A binder for this site on the DUF7710 domain-containing protein from Acinetobacter faces a mixed chemical problem. It has to cover exposed aliphatic and aromatic side chains while also satisfying the backbone groups and carboxylates around them, all of which give up water when buried.

Target sequence: MNSHNSIFIFKAENAALTSAVFSSFESMCDWIQKYYLSGMVIEYPLDVSSYDWAVENGYFARKSPIDSAPIFIASFVSAYQKQWHFKHGEILEEITEENQQ

The starting design is a 93-residue minibinder that meets the site with three helices: SKEQRRLRRRIKRAMENLQSALDQKEEYLEAIRRGGAGDPEVQAEIEEAVEAVTEELGEEVSPETAIILVFARLFLHNIAEVVKLRSELLAAQ

Predicted starting complex, target first:
């Protein structure tokens, strides 16, 4: 079952900015493979900030007024969001020096 | 293992999130130094940080102190994720 509540963003290796957004992981992977790209893919829930996602899913608990400051909310990200590192069109964990042993 | 490699990647991401927060903090501190020459939307964000920190501490703080404390809380969040992920990595061994 596809969740229409997820999108995938791509940031090229060492780039400061996102350069692609796809509604499915498969189409993101196809695009990365087509052009032999390297970078990071991060899954975001659609219409839900990283902050709100983390609160709703128990990855962050608000405890003070600082935790609701606009700068805090706007700057908040979580490493628990799903992510994949691609190198030369393929997922790094499958094509690394570690995988060659 | 595959799970161990995924956890190491998440730890690396958490460390990168911490670095990004450090970079953002420096940008806000520079904006405070620029004052009225800076972006009015950024100055409004700084004022809201002062309000939140003042409410939490019960006393007025400088804009610099407010930014430092807001980002300190954000650093603690990112550090907590590193600690939690390392614990998960140990359990996966």
């Amino acid at each position: 079952m596809n969740s229409h509540n997820s999108i995938f963003i791509f940031k090229a290796e060492n780039a400061a900015l996102t350069s692609a957004v796809f509604s499915s992981f498969e189409s993101m992977c196809d695009w990365i493979q087509k052009y032999y790209l390297s970078g990071m893919v991060i899954e975001y829930p659609l219409d839900v900030s990283s902050y709100d996602w983390a609160v709703e899913n128990g990855y962050f608990a608000r405890k003070s007024p600082i935790d609701s400051a606009p700068i805090f909310i706007a700057s908040f990200v979580s490493a628990y969001q799903k992510q994949w590192h691609f190198k030369h069109g393929e997922i790094l964990e499958e094509i690394t020096e570690e995988n060659q042993q | 293992s595959k799970e161990q490699r995924r956890l190491r990647r998440r730890i690396k991401r958490a460390m990168e999130n911490l670095q990004s927060a450090l970079d953002q903090k420096e940008e806000y501190l520079e904006a405070i130094r620029r004052g009225g020459a800076g972006d009015p939307e950024v100055q409004a964000e700084i004022e809201e940080a002062v309000e939140a920190v003042t409410e939490e501490l019960g006393e007025e703080v400088s804009p610099e102190t407010a930014i430092i404390l807001v980002f300190a809380r954000l650093f603690l969040h990112n550090i907590a994720e590193v600690v939690k992920l390392r614990s998960e990595l140990l359990a996966a061994q």

The structures and binding effects below may be plausible, but all are computed predictions and none is measured. Edited positions always belong to the binder, and the residues they touch belong to the target.

## Design 1

Q: Binder Glu45 packs against target Ile71, Leu74 against Phe72, Ser75 and Phe76, and Lys84 and Glu88 against Tyr80, which Glu88 also hydrogen-bonds. What does E45L+L74Y+K84R+E88N do?

A: It ranks worse than the start. Tyr74 adds backbone hydrogen bonds and Arg84 keeps its packing, but Leu45 and Asn88 only graze the target, and binder Arg9 loses its polar contacts. These losses probably outweigh the gains.

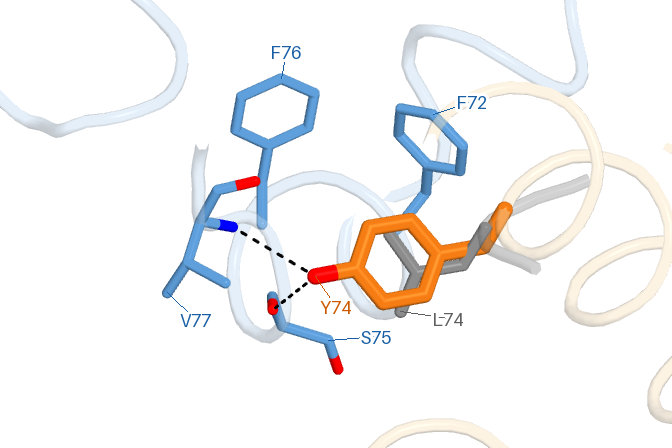
L74Y beside target Phe72, Ser75, Phe76 and Val77, with the old side chain gray, the new one orange and the target blue. Throughout, dashed lines are the polar contacts of just the one model drawn; the text goes by what most predictions agree on, which may be fewer bonds.

## Design 2

Q: In helix 1, Arg5 hydrogen-bonds to the backbone of target Glu93, while Arg9 bonds to His85 and forms a salt bridge with Glu93. Leu85, in helix 3, rests on Tyr80. How does R5Q+R9L+L85K fare?

A: This is a poorer predicted binder. Lys85 still meets Tyr80, but Gln5 makes no lasting contact and Leu9 merely packs on Glu93. Giving up both arginines' bonds without replacement may be the cost.

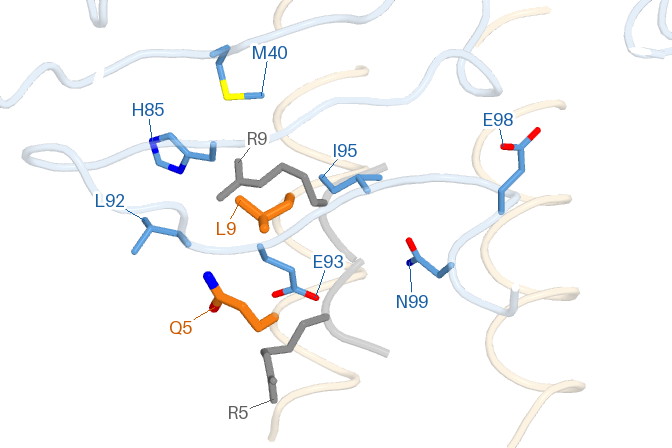
R9L and R5Q near target His85, Leu92 and Glu93.

## Design 3

Q: Arg13 lies against target Ala79 and Gln83, Gln24 hydrogen-bonds to Ser75, and Phe71 covers Ile71. What follows from R13D+Q24R+F71K?

A: The design ranks far worse, with no reliable placement on the target. Aspartate lacks arginine's reach, and lysine brings charge to a hydrophobic contact; either could contribute.

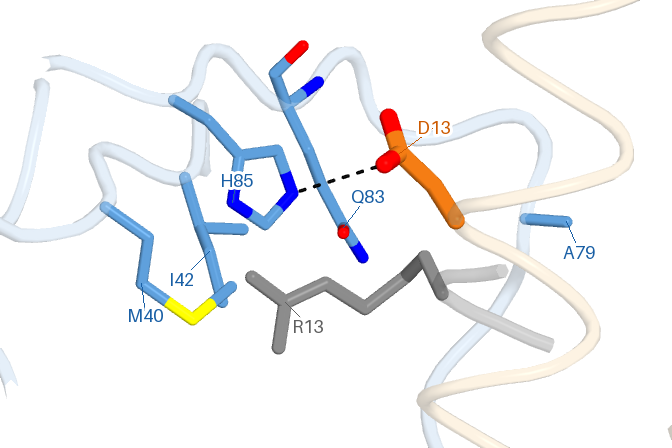
R13D near target Ala79 and Gln83.

## Design 4

Q: Ala14 skims target Ala79, and Tyr28 packs against Ile71. Arg73 lies across Ile66 and Phe72, pairing its charge with Asp67. What about A14N+Y28F+R73H?

A: It is greatly inferior by the score. Asn14 and Phe28 keep the old contacts, while the shorter, mostly neutral His73 trades the salt bridge for a hydrogen bond. That trade is a likely cost, though some packing by binder Arg9 and Arg13 also disappears.

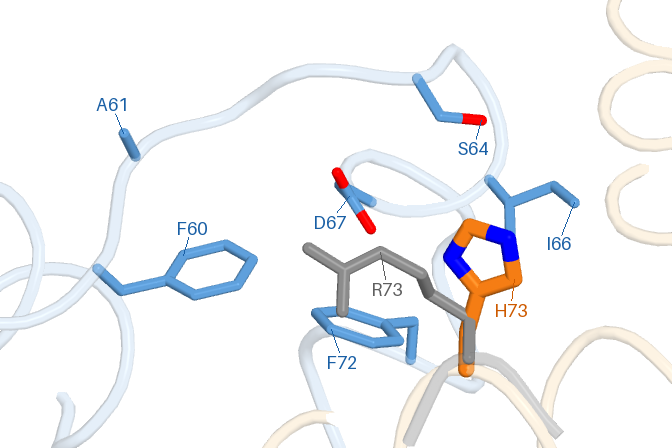
R73H among target Ile66, Asp67 and Phe72.

## Design 5

Q: Ala14 and Ile67 brush target Ala79 and Ile71 respectively, while Tyr28 packs on Ile71 and Leu85 on Tyr80. Where does A14W+Y28A+I67V+L85A land?

A: It is a much poorer predicted binder, and its pose is uncertain. The two new alanines remove packing surface, and tryptophan may not fit where alanine sat.

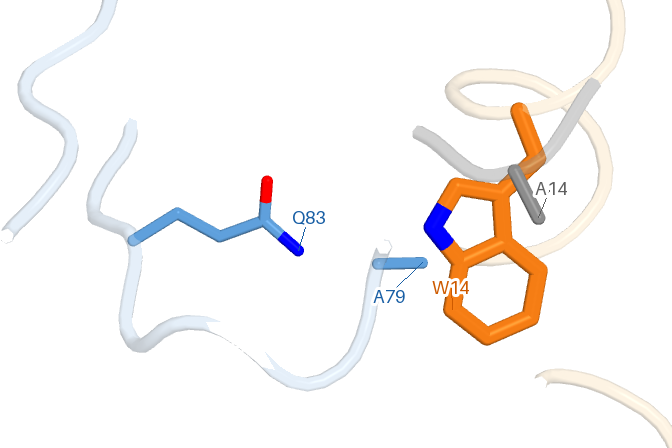
A14W, overlaid on the earlier design's pose, near target Ala79 and Gln83.

## Design 6

Q: Glu55 touches target Pro65. In helix 3, Glu81 hydrogen-bonds to Ser78 and the Ala79 backbone, and Glu88 to Tyr80. What is the effect of E55P+E81W+E88L?

A: The set is predicted to be very harmful, leaving no dependable model of the complex. Two carboxylates that accept hydrogen bonds from a target loop are gone, and proline may distort helix 2.

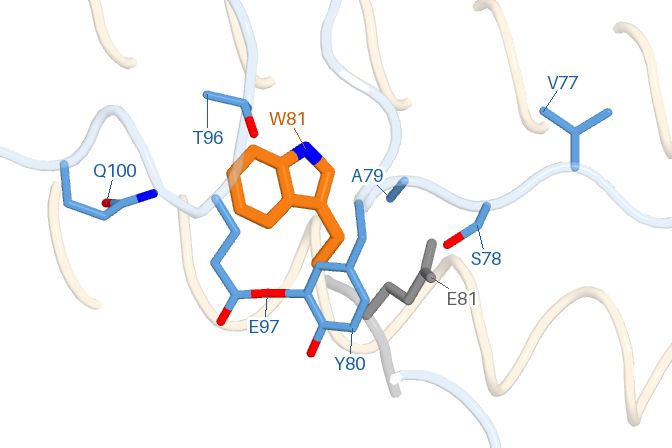
E81W beside target Ser78, Ala79 and Tyr80.

## Design 7

Q: Gln24 bonds to target Ser75, Ile67 grazes Ile71, and Lys84 and Glu88 both contact Tyr80. How does Q24E+I67Y+K84R+E88L compare with the start?

A: It ranks far worse. Glu24 keeps its bond, Tyr67 packs against Ile71 and Arg84 gains a bond to Tyr80, but Leu88 leaves the interface and binder Arg9 loses His85. Arg84's bond may be a poor substitute for Glu88's.

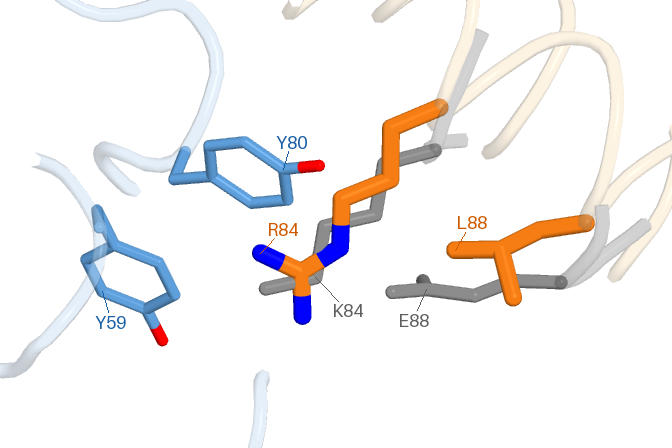
K84R and E88L near target Tyr59 and Tyr80.

## Design 8

Q: Arg9 engages target His85, Leu92 and Glu93, Arg10 lightly touches the stretch from Ala79 to Gln83, and Arg6 and Arg34 have no stable partner. What does R6K+R9L+R10N+R34A bring?

A: It ranks better and becomes the best design so far, so all four edits carry forward. Leu9 packs against Gln83 and His85, and both its backbone and Asn10 hydrogen-bond to Gln83. Lys6 skims Glu93, and Ala34 touches nothing on the target. The Gln83 bonds may offset the lost salt bridge. R9L also appears in design 2, so the accompanying edits seem to matter.

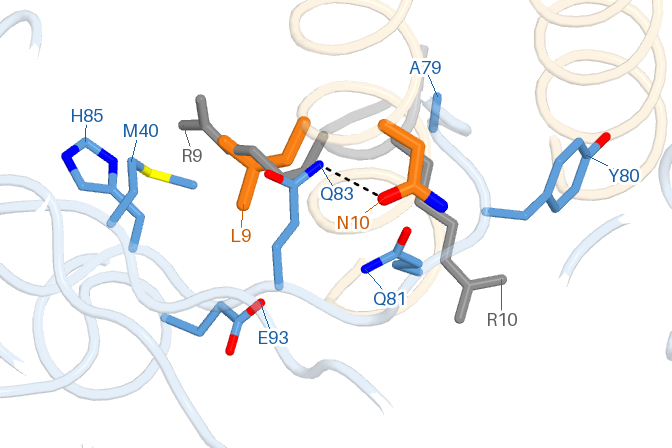
R9L and R10N near target Gln83, His85 and Glu93.

## Design 9

Q: Asn17 packs on target Val77, and Glu56 hydrogen-bonds to Ser64 and the Ile66 backbone. Ala14 and Ile67 make only glancing contacts. What happens with A14K+N17F+E56R+I67H?

A: The result is far inferior by the score to design 8, and no clear pose emerges. Added bulk at positions 14 and 17, or the charge reversal at 56, could be responsible.

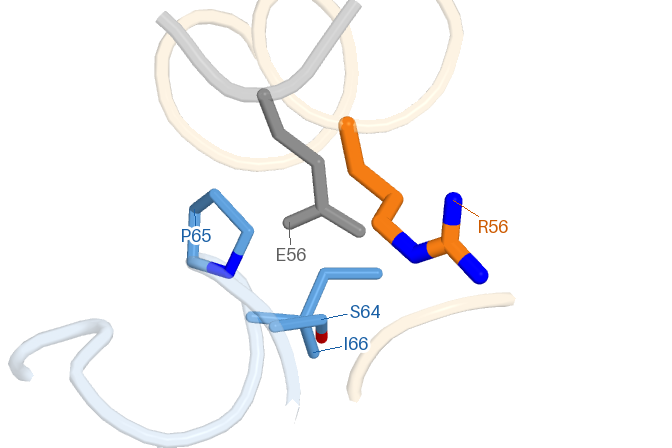
E56R beside target Ser64, Pro65 and Ile66.

## Design 10

Q: Arg13 packs against target Ile42, Ala79 and Gln83, close to the like charge of target Lys11. Leu74 covers Phe72, Ser75 and Phe76, while Ile67 and Leu69 skim Ile71 and Ile66. What comes of R13I+I67E+L69F+L74H?

A: Predicted binding is much poorer, and the binder cannot be placed with confidence. Any relief of charge repulsion is perhaps outweighed by putting polar groups at 67 and 74, beside hydrophobic surface.

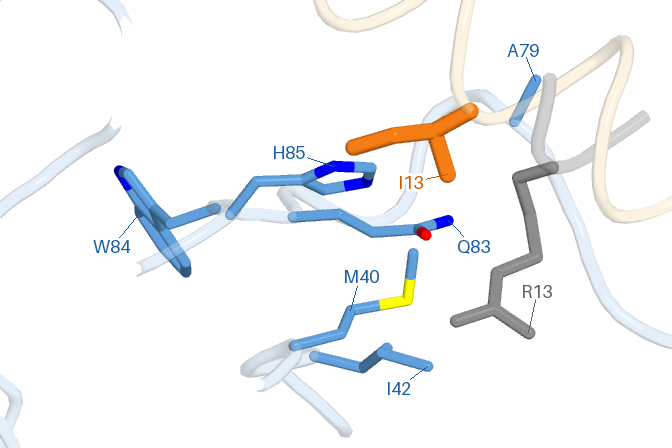
R13I near target Ile42, Ala79 and Gln83.

## Design 11

Q: In helix 2, Glu45 and Glu48 rest on target Ile71 and Pro70. Leu74 sits on Phe72, Ser75 and Phe76, and Leu85 on Tyr80. How does E45M+E48F+L74Y+L85M rank?

A: It ranks far worse. Met45 and Met85 widen their contacts and Phe48 keeps Pro70, but Tyr74 loses Phe76 despite bonding to the Ser75 backbone, and binder Val70 slips off Ile66. As in design 1, tyrosine's extra hydrogen bonding brings no overall gain, perhaps because leucine fits better.

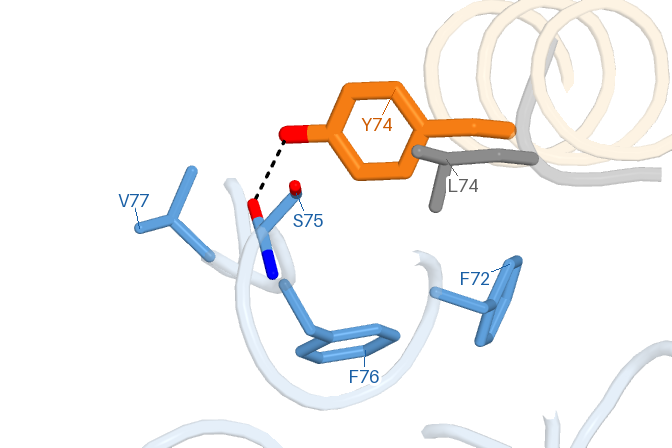
L74Y against target Phe72, Ser75 and Phe76.

## Design 12

Q: Leu9 contacts target Gln83 and His85, Glu48 meets Pro70, Val70 packs on Ile66, Ile71 and Phe72, and Glu81 bonds to Ser78 and Ala79. What does L9M+E48D+V70P+E81N do?

A: These edits are predicted to be very harmful, and the modelled pose is unreliable. Proline may kink helix 3 at a hydrophobic contact, and asparagine may fall short of Glu81's partners.

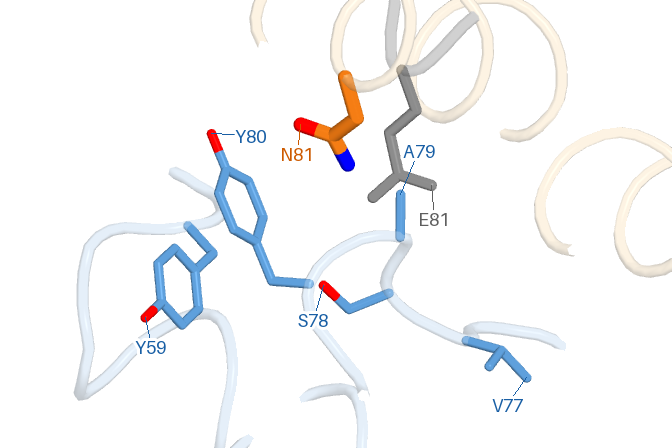
E81N near target Ser78, Ala79 and Tyr80.

## Design 13

Q: Leu9 and Asn10 both hydrogen-bond to target Gln83, and Glu56 to Ser64 and the Ile66 backbone. What is the outcome of L9F+N10R+E56A?

A: It is superior by the score and replaces design 8 as the best design so far. Phe9 spans His85, Leu92 and Glu93, the restored Arg10 makes light contacts, and Ala56 still packs on Pro65 and Ile66. Binder Lys2 gains a salt bridge to Glu94, and Arg5 a bond to the Ile95 backbone. The broad ring may seat helix 1 better, though no edit is tested alone.

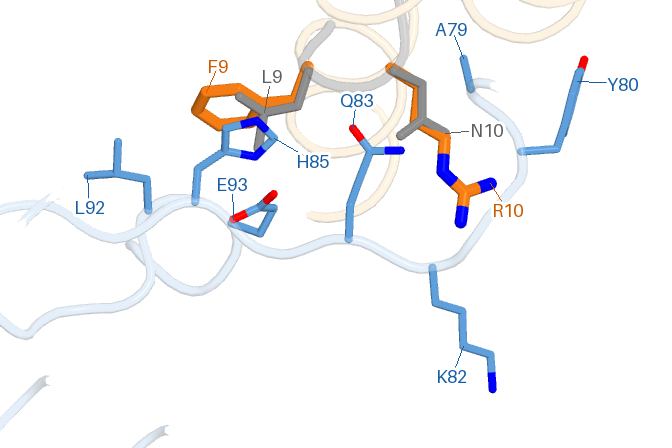
L9F and N10R near target Gln83, His85, Leu92 and Glu93.

## Design 14

Q: The backbone of Ser1 bonds to target Glu97, Leu69 grazes Ile66, and Glu88 bonds to Tyr80. How does S1P+L69M+E88R fare?

A: It is a far poorer predicted binder than design 13. Met69 changes little, but Pro1 detaches and Arg88 only brushes Tyr80. Binder Lys2, Arg5 and Lys84 also lose contacts, suggesting that both ends of the interface loosen.

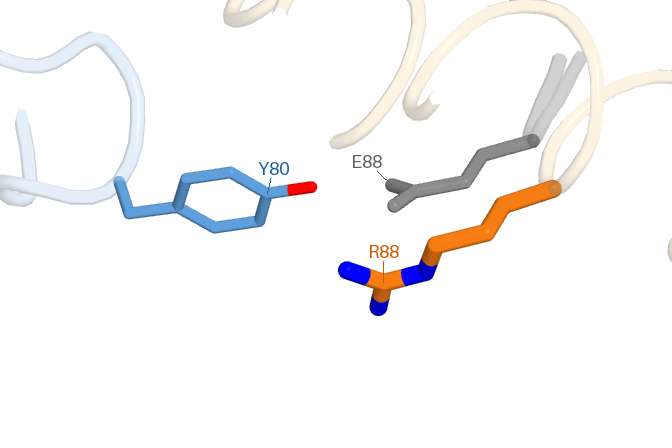
E88R beside target Tyr80.

## Design 15

Q: Phe9 covers target His85, Leu92 and Glu93, Glu55 touches Pro65, and Glu88 holds Tyr80. What about F9L+E55R+E88H?

A: This design ranks far worse. Arg55 keeps Pro65, but Leu9 shifts to Gln83 and His88 hardly reaches Tyr80. Leucine at 9 is part of design 8's improvement, so the lost Tyr80 bond may account for much of this drop.

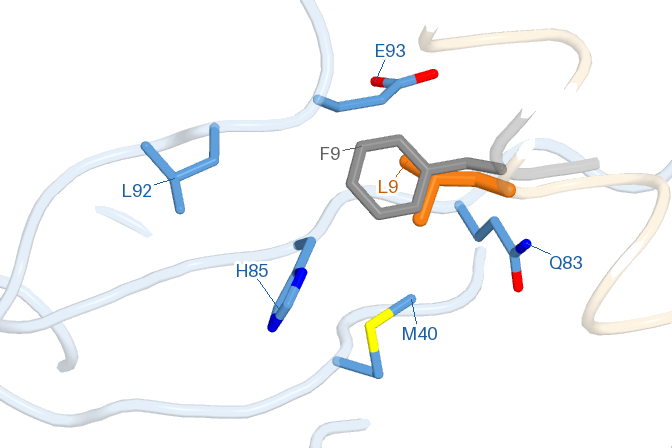
F9L near target Gln83, His85, Leu92 and Glu93.

## Design 16

Q: Arg5 bonds to the backbone of target Leu92, Glu93 and Ile95, and Arg73 packs on Phe60, Ile66 and Phe72 while pairing with Asp67. Glu55 touches Pro65, and Leu69 skims Ile66. What follows from R5L+E55Q+L69I+R73K?

A: The set is predicted to be harmless, ranking about level, and design 13 stays. Gln55 and Ile69 keep the old contacts. Lys73 loses Phe60 but preserves the salt bridge, which may be what counts there. Leu5 gives up the backbone bonds, so they appear dispensable in this setting.

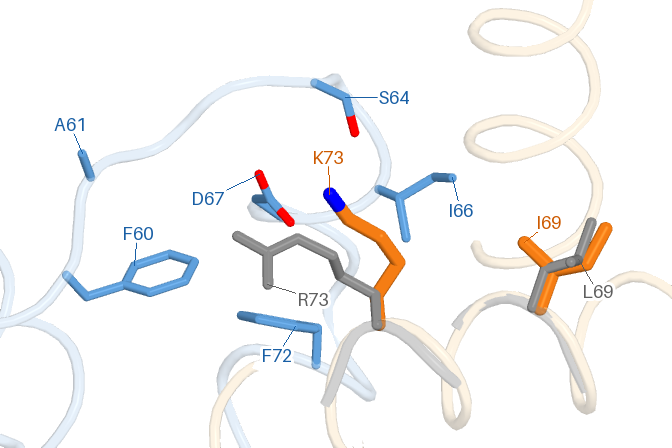
R73K and L69I near target Ile66, Asp67 and Phe72.

## Design 17

Q: Arg13 packs on target Met40, Ala79 and Gln83, Asn17 on Val77, and Ala56 on Pro65 and Ile66, while Arg73 pairs with Asp67. Where does R13M+N17V+A56M+R73W land?

A: It is far inferior by the score. Val17 and Met56 keep their partners, but Met13 leaves Ala79 and Gln83 for His85, and Trp73 offers Asp67 only a hydrogen bond. Together with designs 4 and 16, this suggests that position 73 needs a positive charge.

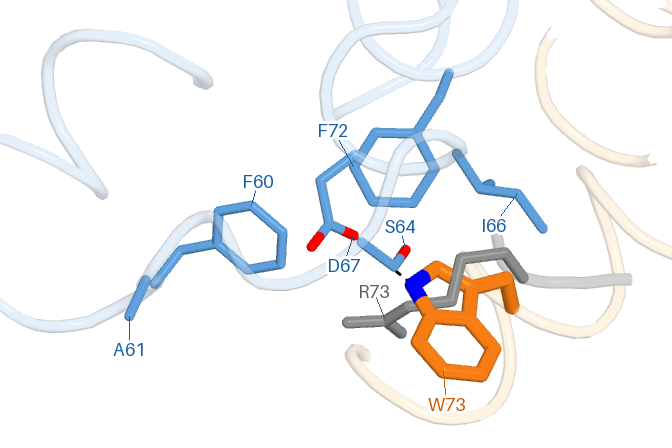
R73W among target Ile66, Asp67 and Phe72.

## Design 18

Q: Arg5 bonds to the target backbone around Glu93, Arg13 contacts Met40, Ala79 and Gln83, Ala14 grazes Ala79, and Glu88 bonds to Tyr80. What does R5M+R13M+A14S+E88Q do?

A: It ranks far worse. Met5 packs on Glu94, Met13 swaps Ala79 for His85, and Ser14 packs on Ala79. Gln88 scarcely touches Tyr80, and binder His77 loses its bond to the Val77 backbone. Since glutamine matches glutamate in size, the charge at 88 may matter.

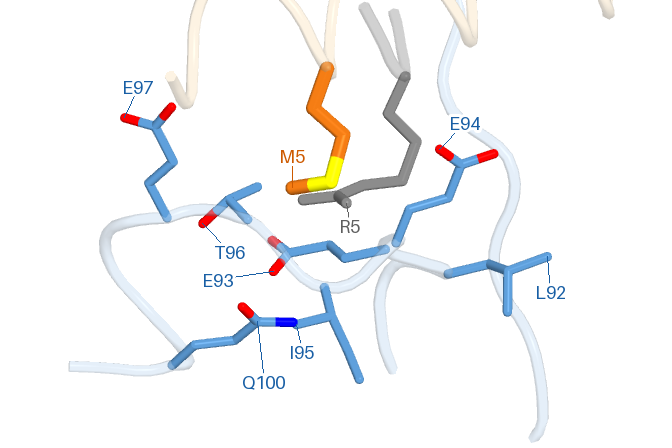
R5M near target Leu92, Glu93, Glu94 and Ile95.

## What the predictions favor

The best design overall is design 13, which has a confidently modelled interface and differs from the start by R6K+R9F+R34A+E56A: SKEQRKLRFRIKRAMENLQSALDQKEEYLEAIRAGGAGDPEVQAEIEEAVEAVTEALGEEVSPETAIILVFARLFLHNIAEVVKLRSELLAAQ

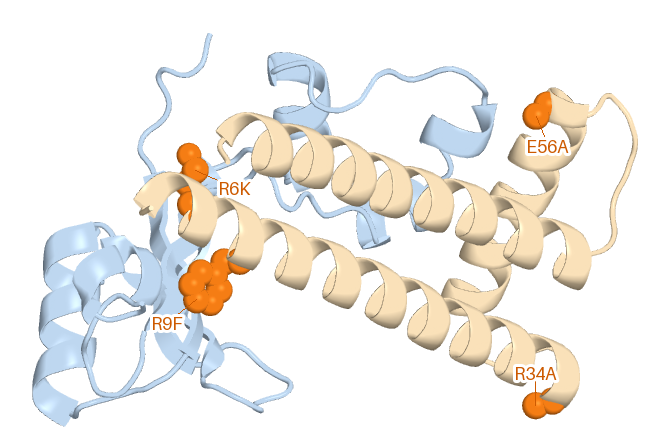
The final complex, with the target pale blue, the binder pale orange and side chains that differ from the start as orange spheres.

Every design combines several edits, so preferences at single positions remain inferences. The predictions favor hydrophobic cover for target Ile66, Ile71, Phe72 and Phe76, supplied by binder Tyr28, Val70, Phe71, Leu74 and His77. Beside this patch, position 73 appears to need a long, positive side chain, arginine or lysine, for target Asp67.

The target loop from Ser78 to Tyr80 favors glutamates at binder positions 81 and 88; every design replacing either ranks worse. In helix 1, the predictions favor keeping Arg13 against target Met40, Ala79 and Gln83, and placing phenylalanine at 9 over His85 and Leu92. Binder positions 5, 55 and 69 tolerate some change, and alanine suffices at 56.

The changes to avoid, by these predictions, are prolines within helices, larger side chains at 14, polar groups in the hydrophobic patch, and trading the charged contacts at 73, 81 and 88 for extra packing.